Scientist: The target is a DUF2059 domain-containing protein from Kaistella.

Target sequence: MKTALFLLFIAFSNFFSAQISGKDTFEKIKSEAAKYVIDTTAVPEDRLTQEIRKLRAAKGGFNINEVLLFKIGEDKAKGEITAAEAEKAEQYITSGDGKRSLDNAVIWIYRKHFTLSEIKKITRFYQSSAGQKMAENFSVIILESTVAAEKIMGKLKKGK

Starting binder: SNPYMKKYQERYESIRKVLEDPGVTPAERRKAYKAGGDLLETVLVLVQIAEASSGSGSFSEESKASLLELQEDAFRLLLKYSDKIRKE

Here is the predicted structure of the unmutated complex.
């Protein structure tokens, strides 16, 4: 999953180097992403869309709406938006057209990167017992790998 | 302070209580473990955003510290129960 690969890359950068390395990489990715047009319009209700919804349900994982809500909460706490503006933004992304647009955008992103055949294979994986284990342990595996890398780098520094 | 930070902390506590309860069924424990994995994934994303942010729109230092603490707590919790989930 591209989101998982992105998180792994950023996590490794933060642990192996000064925070500057991971921060510089993320800012570059953000800058490149800002150049892309994101489609939020109604998705085709075809087999590919149906299979993407099935994949997302089987896998689970982080919820982009919750990330956006946290961001709105930060903006409010910092005084960058008013309480009224925060409430309006929260209602927009949790109901009605805003929620639908965000859901559409995620589906369009999947449609851009995968064919129906590929989505079917990924869905079958996540519906299997092995796929469920991967889904439920994904974040733990990332963090354990990071700890291992830190130990290896610590041994290198001591072995000088 | 950010009210959603408290919601994540409460979600963590709810998951921890289920995992630590010897009386829950294996199915209930597995569901809580999966919910913990989902929470940790969301927290990882938030930590990356918090650490990569600068200037306007960056997360407060209080939120950054709370997210890092929650990341460590959730990670340790899931590690503690991973063998039990695997054997069941």
């Amino acid at each position: 999953m591209k989101t998982a690969l992105f998180l792994l890359f950023i996590a490794f950068s933060n642990f192996f180097s000064a925070q500057i390395s991971g921060k510089d990489t993320f800012e570059k990715i953000k800058s490149e992403a800002a150049k892309y047009v994101i489609d939020t319009t109604a998705v085709p209700e075809d087999r590919l869309t149906q299979e993407i919804r099935k994949l997302r349900a089987a896998k689970g994982g982080f919820n982009i709406n919750e990330v956006l809500l946290f961001k709105i909460g930060e903006d409010k706490a910092k005084g960058e938006i008013t309480a009224a503006e925060a409430e309006k933004a929260e209602q927009y992304i949790t109901s009605g057209d805003g929620k639908r647009s965000l859901d559409n955008a995620v589906i369009w992103i999947y449609r851009k990167h995968f064919t129906l055949s590929e989505i079917k294979k990924i869905t079958r994986f996540y519906q299997s017992s092995a796929g469920q284990k991967m889904a439920e342990n994904f974040s733990v595996i990332i963090l354990e790998s990071t700890v291992a890398a830190e130990k290896i780098m610590g041994k290198l520094k001591k072995g000088k | 302070s950010n009210p959603y930070m408290k919601k994540y902390q409460e979600r963590y506590e709810s998951i921890r209580k289920v995992l630590e309860d010897p009386g829950v069924t294996p199915a209930e424990r597995r569901k809580a473990y999966k919910a913990g994995g989902d929470l940790l994934e969301t927290v990882l994303v938030l930590v990356q955003i918090a650490e990569a942010s600068s200037g306007s729109g960056s997360f407060s230092e209080e939120s950054k510290a709370s997210l890092l603490e929650l990341q460590e707590d959730a990670f340790r919790l899931l590690l503690k129960y991973s063998d039990k989930i695997r054997k069941e």

Colleague: All the structures and binding effects we discuss are predicted, not measured.

Scientist: Does the first candidate, with binder changes R11H, R30Y and L67E, improve or worsen binding?

Colleague: It greatly worsens predicted binding, so the starting binder remains the working design. There, Arg11 forms a salt bridge with target Glu66, Arg30 grazes target Glu136, and Leu67 rests against target Phe70. Placing a charge beside that ring may be costly, but the candidate cannot be positioned reliably, so its contacts are unknown.

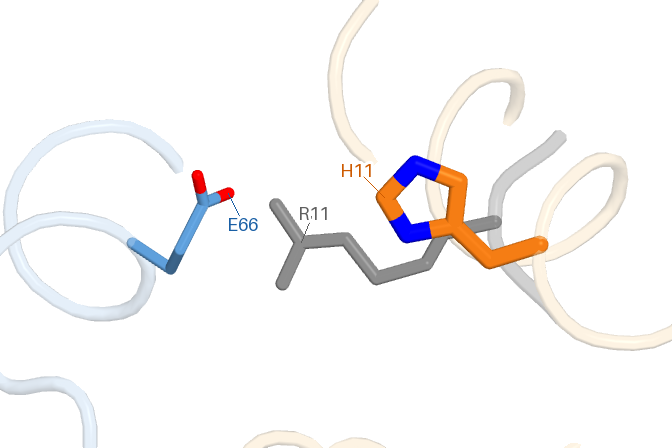
R11H is shown near target Glu66, with the old side chain gray, the new one orange and target residues blue. Each close-up shows one of several predicted models, with close polar atoms joined by dashes; a bond that most other predictions lack is treated as absent in the text.

Scientist: Should A52H and S54E go into affinity maturation?

Colleague: They're optional; predicted binding seems unaffected, and we leave them out. In the binder's second helix, His52 loses alanine's contact with target Phe26. In the adjoining loop, Glu54 loses serine's faint touch on target Lys23 and Glu27. These contacts appear to contribute little.

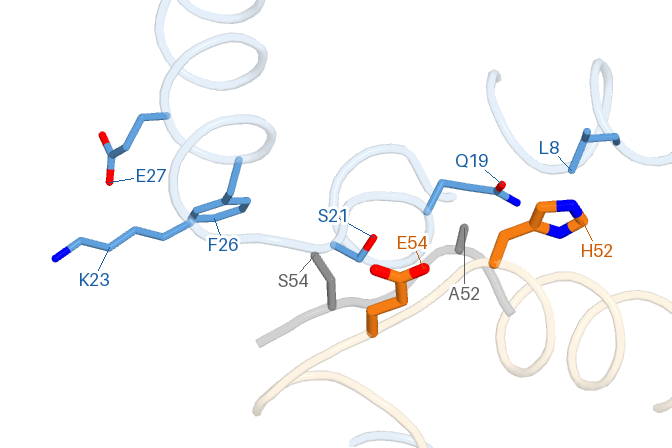
A52H and S54E are shown with target residues including Lys23, Phe26 and Glu27.

Scientist: Where does a candidate with L40Y and L78D stand relative to the working design?

Colleague: Far behind in predicted binding. Binder Leu40, in the second helix, lies against target Ser139 and Leu143, while Leu78, in the third, covers target Val140. No dependable complex emerges for the candidate. Extra bulk, a charge facing a nonpolar surface, or both could be responsible.

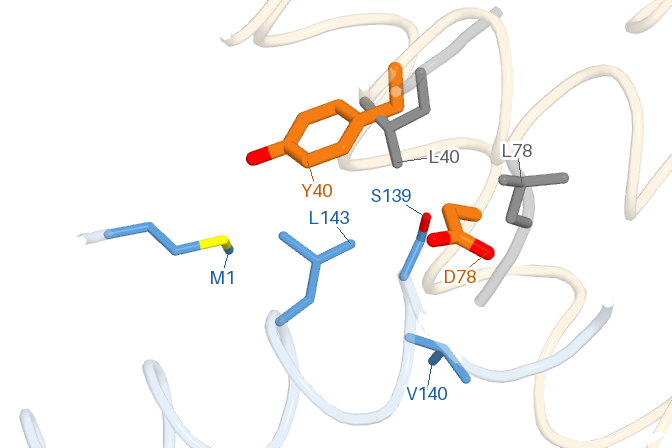
L40Y and L78D are shown with target Met1, Ser139, Val140 and Leu143.

Scientist: Gain, loss or no difference from L46F, A52N and G57V?

Colleague: No real difference is predicted. Binder Phe46 keeps leucine's contacts with target Val67 and Phe70 and also reaches Glu66. Asn52 still meets target Phe26, and Val57, like glycine, only skims target Lys71. The larger side chains seem to fit without adding much.

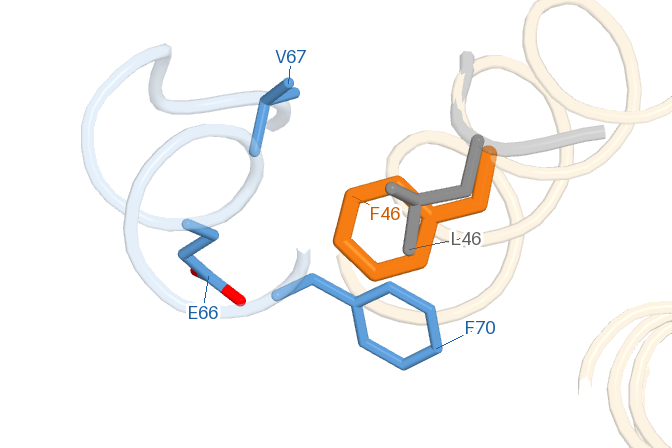
L46F is shown with target Glu66, Val67 and Phe70.

Scientist: Do L44I and S56G hurt or help binding?

Colleague: Neither, according to the prediction. Binder Ile44 sits against target Ser139 and Leu143 just as leucine does, which suits a swap between similar hydrophobic residues. Loop position 56 barely reaches target Glu80 as either serine or glycine.

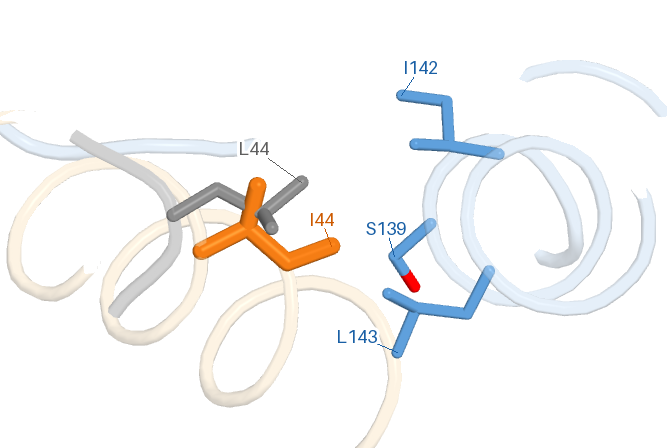
L44I is shown with target Ser139, Ile142 and Leu143.

Scientist: Can you tell me whether F59Y with S63E improves or worsens binding?

Colleague: It worsens computed binding. Binder Tyr59 retains phenylalanine's contacts with target Phe70 and Glu74 and adds Lys71. In the third helix, however, Glu63 replaces serine's hydrogen bond to target Glu74 with a close approach of negative charges. Repulsion is a plausible cause, though the two changes aren't separated.

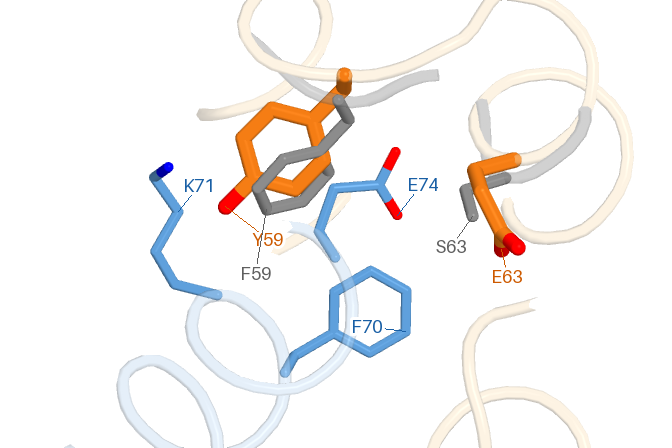
F59Y and S63E are shown with target Phe70, Lys71 and Glu74.

Scientist: Should G37S, S60T and S82R go forward?

Colleague: Yes; they're predicted to boost binding, and this becomes the working design. Where binder Gly37 hardly meets the target, serine hydrogen-bonds to target Ser139 and the backbone of Ala135 and Glu136. Thr60 keeps the loop's backbone bond to target Glu74, adds a side-chain bond to it, and touches target Lys78. Arg82 forms a salt bridge with target Glu144, where serine has no lasting contact. Each supplies a suitable polar partner, so any of them could contribute.

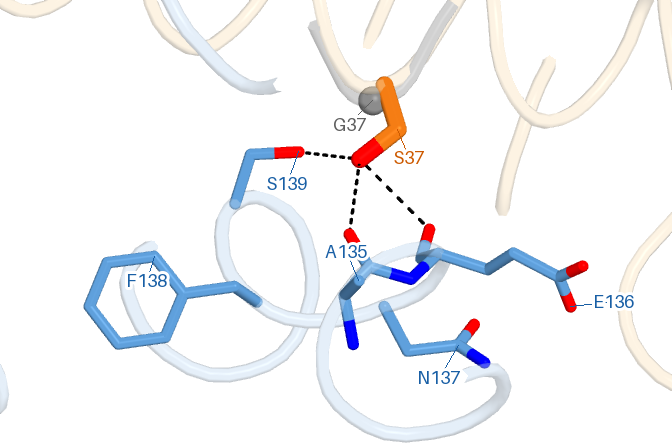
G37S is shown with the target stretch from Ala135 to Ser139.

Scientist: Where do Y4H and S56E put us relative to that design?

Colleague: Level in predicted binding, so the working design stands. In the binder's first helix, His4 preserves tyrosine's packing against target Leu69 and Phe70 and its hydrogen bond to target Glu90. One polar ring apparently substitutes for another. Glu56 only brushes target Glu80, much as serine does.

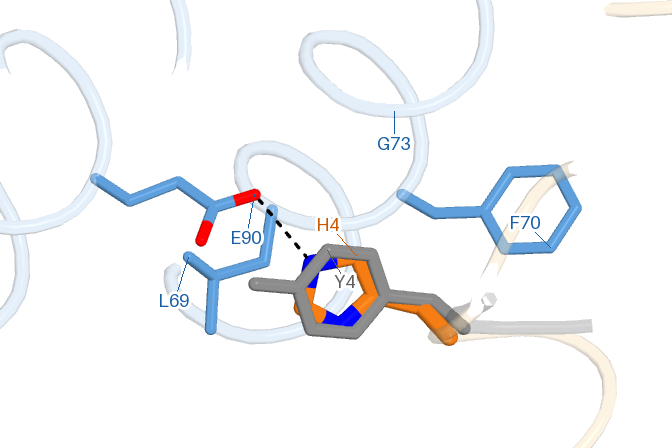
Y4H is shown with target Leu69, Phe70, Gly73 and Glu90.

Scientist: Gain, loss or no difference from E41F, S63R and R82W?

Colleague: A predicted loss. Binder Phe41 nestles among target Phe12, Phe62 and Phe138 but gives up glutamate's hydrogen bond to the Phe62 backbone. Trp82 forfeits the salt bridge with target Glu144 and scarcely reaches Asn137. Arg63 trades serine's hydrogen bond to target Glu74 for a salt bridge. The lost polar contacts may outweigh what is added.

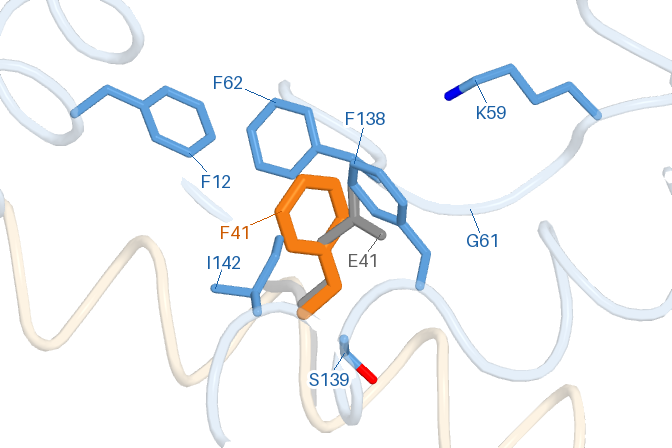
E41F is shown with target residues including Phe12, Gly61, Phe62 and Phe138.

Scientist: Do Y4H and T25S hurt or help?

Colleague: Neither; modelled binding is about the same. Binder His4 again keeps tyrosine's hold on target Leu69 and Phe70 and the hydrogen bond to Glu90. Loop position 25 has no persistent target contact as threonine or serine.

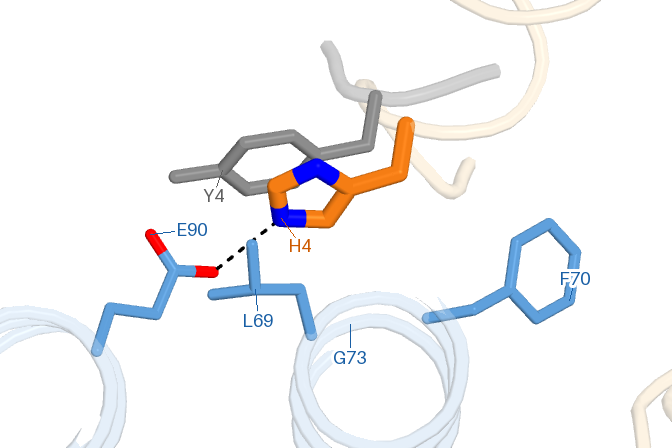
Y4H is shown beside target Leu69, Phe70, Gly73 and Glu90.

Scientist: Does Y4G with M5W improve or worsen binding?

Colleague: It worsens it in the prediction. Binder Gly4 loses tyrosine's contacts with target Leu69, Phe70 and Glu90, while Trp5 meets target Phe70 as methionine does. Since histidine is tolerated at position 4, losing the ring is a reasonable suspect, and glycine can also loosen a helix. A cost from tryptophan can't be excluded.

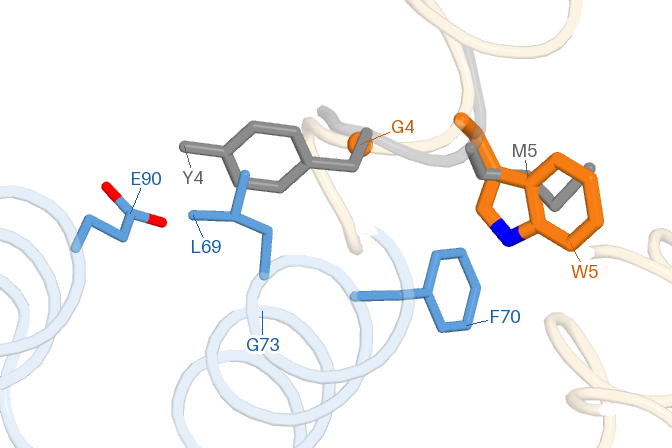
Y4G and M5W are shown with target Leu69, Phe70, Gly73 and Glu90.

Scientist: Do Q48P and A52S belong in affinity maturation?

Colleague: They're optional; computed binding hardly moves, and they aren't kept. Binder Pro48 touches target Asn14, whereas glutamine has no stable partner, and Ser52 has a fainter contact with target Phe26 than alanine. Proline often disrupts helices, and the contacts don't explain why it is tolerated here.

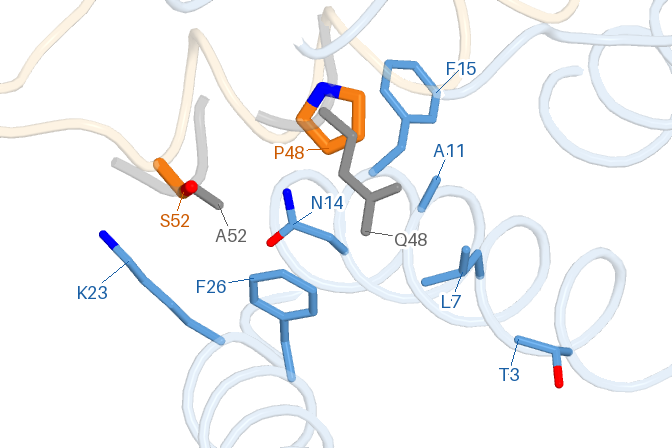
Q48P and A52S are shown with target residues including Asn14 and Phe26.

Scientist: Where does the candidate with Y8L, G57W and F75L stand?

Colleague: Ahead in predicted binding, and it becomes the working design. Binder Trp57 lies against target Lys71, which glycine barely reaches; a broad ring suits lysine's long hydrocarbon stem. Leu8 keeps tyrosine's contact with target Phe70 but releases Glu66. That glutamate now hydrogen-bonds to binder Thr42 and Tyr4, with Tyr4 leaving target Glu90. Leu75 retains phenylalanine's packing against target Val140 and Leu143, but not Glu144. The benefit could come from the new packing, the rearrangement, or both.

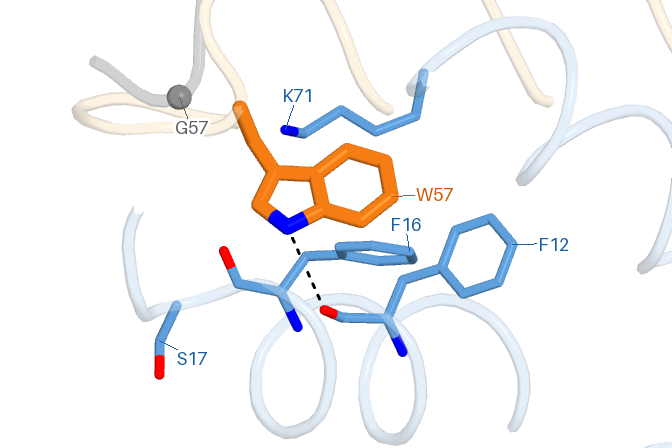
G57W is shown with target Phe12, Phe16, Ser17 and Lys71, with the old binder laid onto the new pose.

Scientist: Gain, loss or no difference from S56A and L78F?

Colleague: A loss, as modelled. Binder Ala56 preserves the backbone hydrogen bond that serine now makes to target Lys71. Phe78 keeps leucine's contact with target Val140 and spreads onto Glu136 and Asn137. The ring may suit that polar edge poorly, but the contacts give no clear cause.

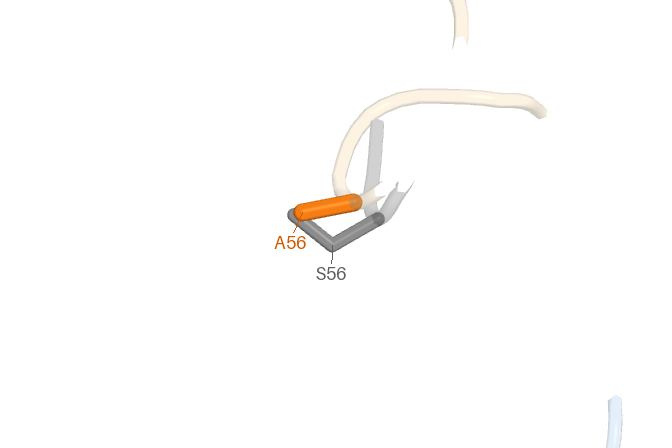
S56A is shown with the old binder laid onto the new pose and no target residue near enough to draw.

Scientist: Tell me whether N2I, Y33H and I49M hurt or help.

Colleague: They hurt predicted binding badly. Binder Asn2 hydrogen-bonds to target Glu74 and the Phe70 backbone; isoleucine's side chain can do neither and makes no steady contact. His33 hydrogen-bonds to target Glu136 in place of tyrosine's bond to Asn137, and Met49 meets target Val67 more fully than isoleucine. Losing the Asn2 anchor may matter most, though it isn't tested alone.

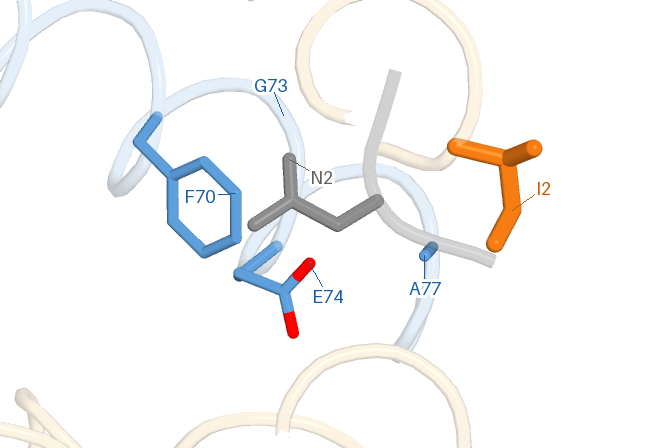
N2I is shown with target Phe70, Gly73, Glu74 and Ala77.

Scientist: Do S56E and L79Q improve or worsen binding?

Colleague: They improve predicted binding, and both join the working design. Binder Leu79 only grazes target Val140 and Glu144, whereas glutamine's amide donates a hydrogen bond to Glu144. Glu56 keeps the backbone bond to target Lys71 and now also rests against it. S56E appears in an earlier neutral candidate, but the loop's contacts have since shifted, so we can't credit Gln79 alone.

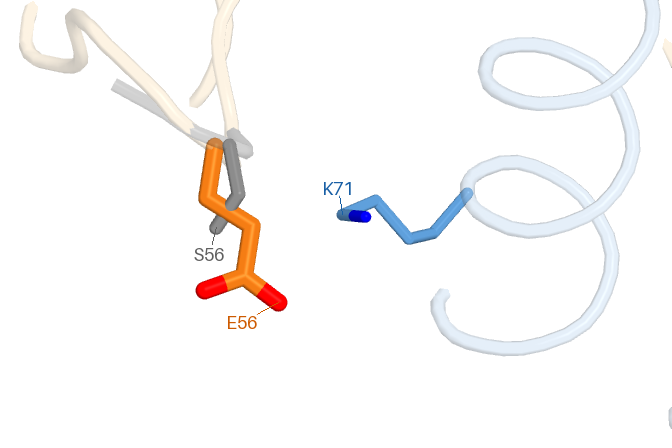
S56E is shown with target Lys71, with the old binder laid onto the new pose.

Scientist: Should E10K, L44I and Y81F go forward?

Colleague: They're optional; binding is expected to stay about the same, so we leave them out. Binder positions 10 and 81 have no steady target contact before or after. Ile44 keeps leucine's contact with target Leu143 while exchanging target Ile142 for Ser139, apparently an even trade.

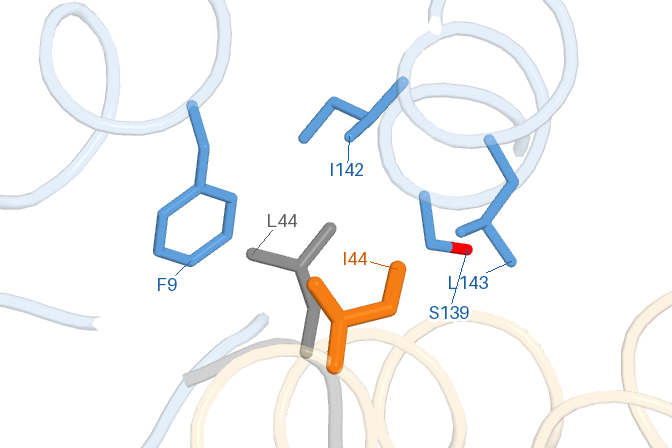
L44I is shown with target Phe9, Ser139, Ile142 and Leu143.

Scientist: Where does T25S with L44I stand against the working design?

Colleague: Level with it in predicted binding, so neither is adopted. Binder position 25 still has no regular target partner, and Ile44 again shifts from target Ile142 to Ser139 while holding Leu143. Either hydrophobic isomer seems to serve.

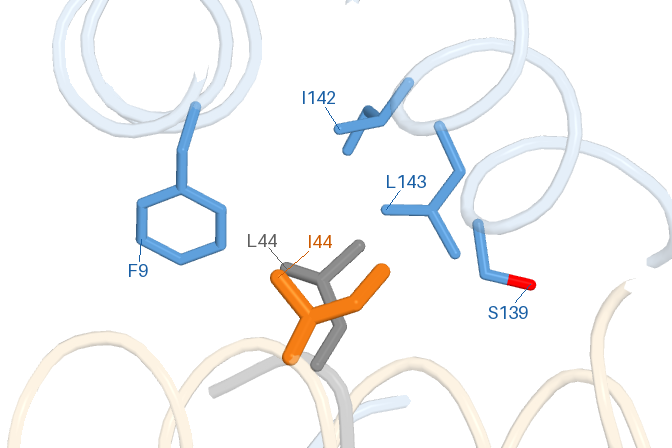
L44I is shown beside target Phe9, Ser139, Ile142 and Leu143.

Scientist: Which design is best overall?

Colleague: The working design, carrying Y8L, G37S, S56E, G57W, S60T, F75L, L79Q and S82R. It is predicted to bind far better than the start, with a confidently modelled interface.

Final sequence: SNPYMKKLQERYESIRKVLEDPGVTPAERRKAYKAGSDLLETVLVLVQIAEASSGEWSFTEESKASLLELQEDALRLLQKYRDKIRKE

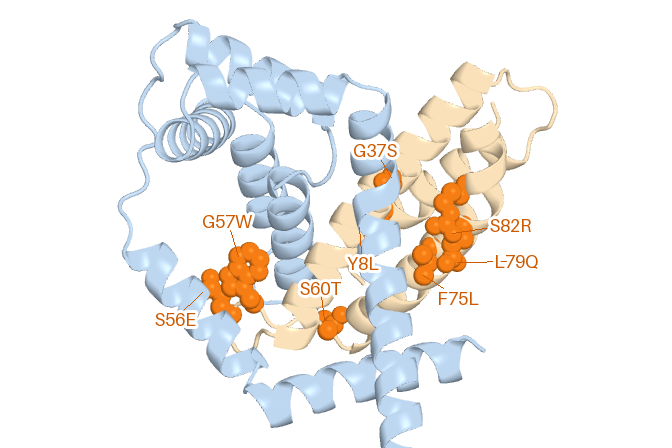
The whole final complex is shown with the target pale blue, the binder pale orange and side chains that differ from the start as orange spheres.

Scientist: What does this target want from a binder?

Colleague: The predictions favor hydrophobic packing bordered by well-matched polar groups. Binder Tyr4, Met5, Leu8, Leu46, Phe59 and Leu67 surround target Phe70, while binder Leu40, Leu44, Leu75 and Leu78 cover the patch around target Val140 and Leu143. In the binder's loop, Trp57 lies against target Val67 and Lys71.

Around that packing, they favor hydrogen-bond donors and positive charges facing the target's glutamates: binder Asn2, Thr60 and Ser63 for target Glu74; binder Tyr4, Arg11 and Thr42 for target Glu66; and binder Gln79 and Arg82 for target Glu144. Binder Ser37 and Glu41 supply hydrogen bonds to the target's backbone. Binder position 4 tolerates histidine, 44 tolerates isoleucine, and 52 accepts varied side chains.

Because the changes come in groups, the warnings are inferences. The predictions disfavor candidates that put acids at binder positions 67 or 78, bulky rings at 40 or 78, or long charged side chains at 63. They also argue against removing the ring at position 4 or replacing the polar contacts at 2, 41 and 82 with hydrophobic residues.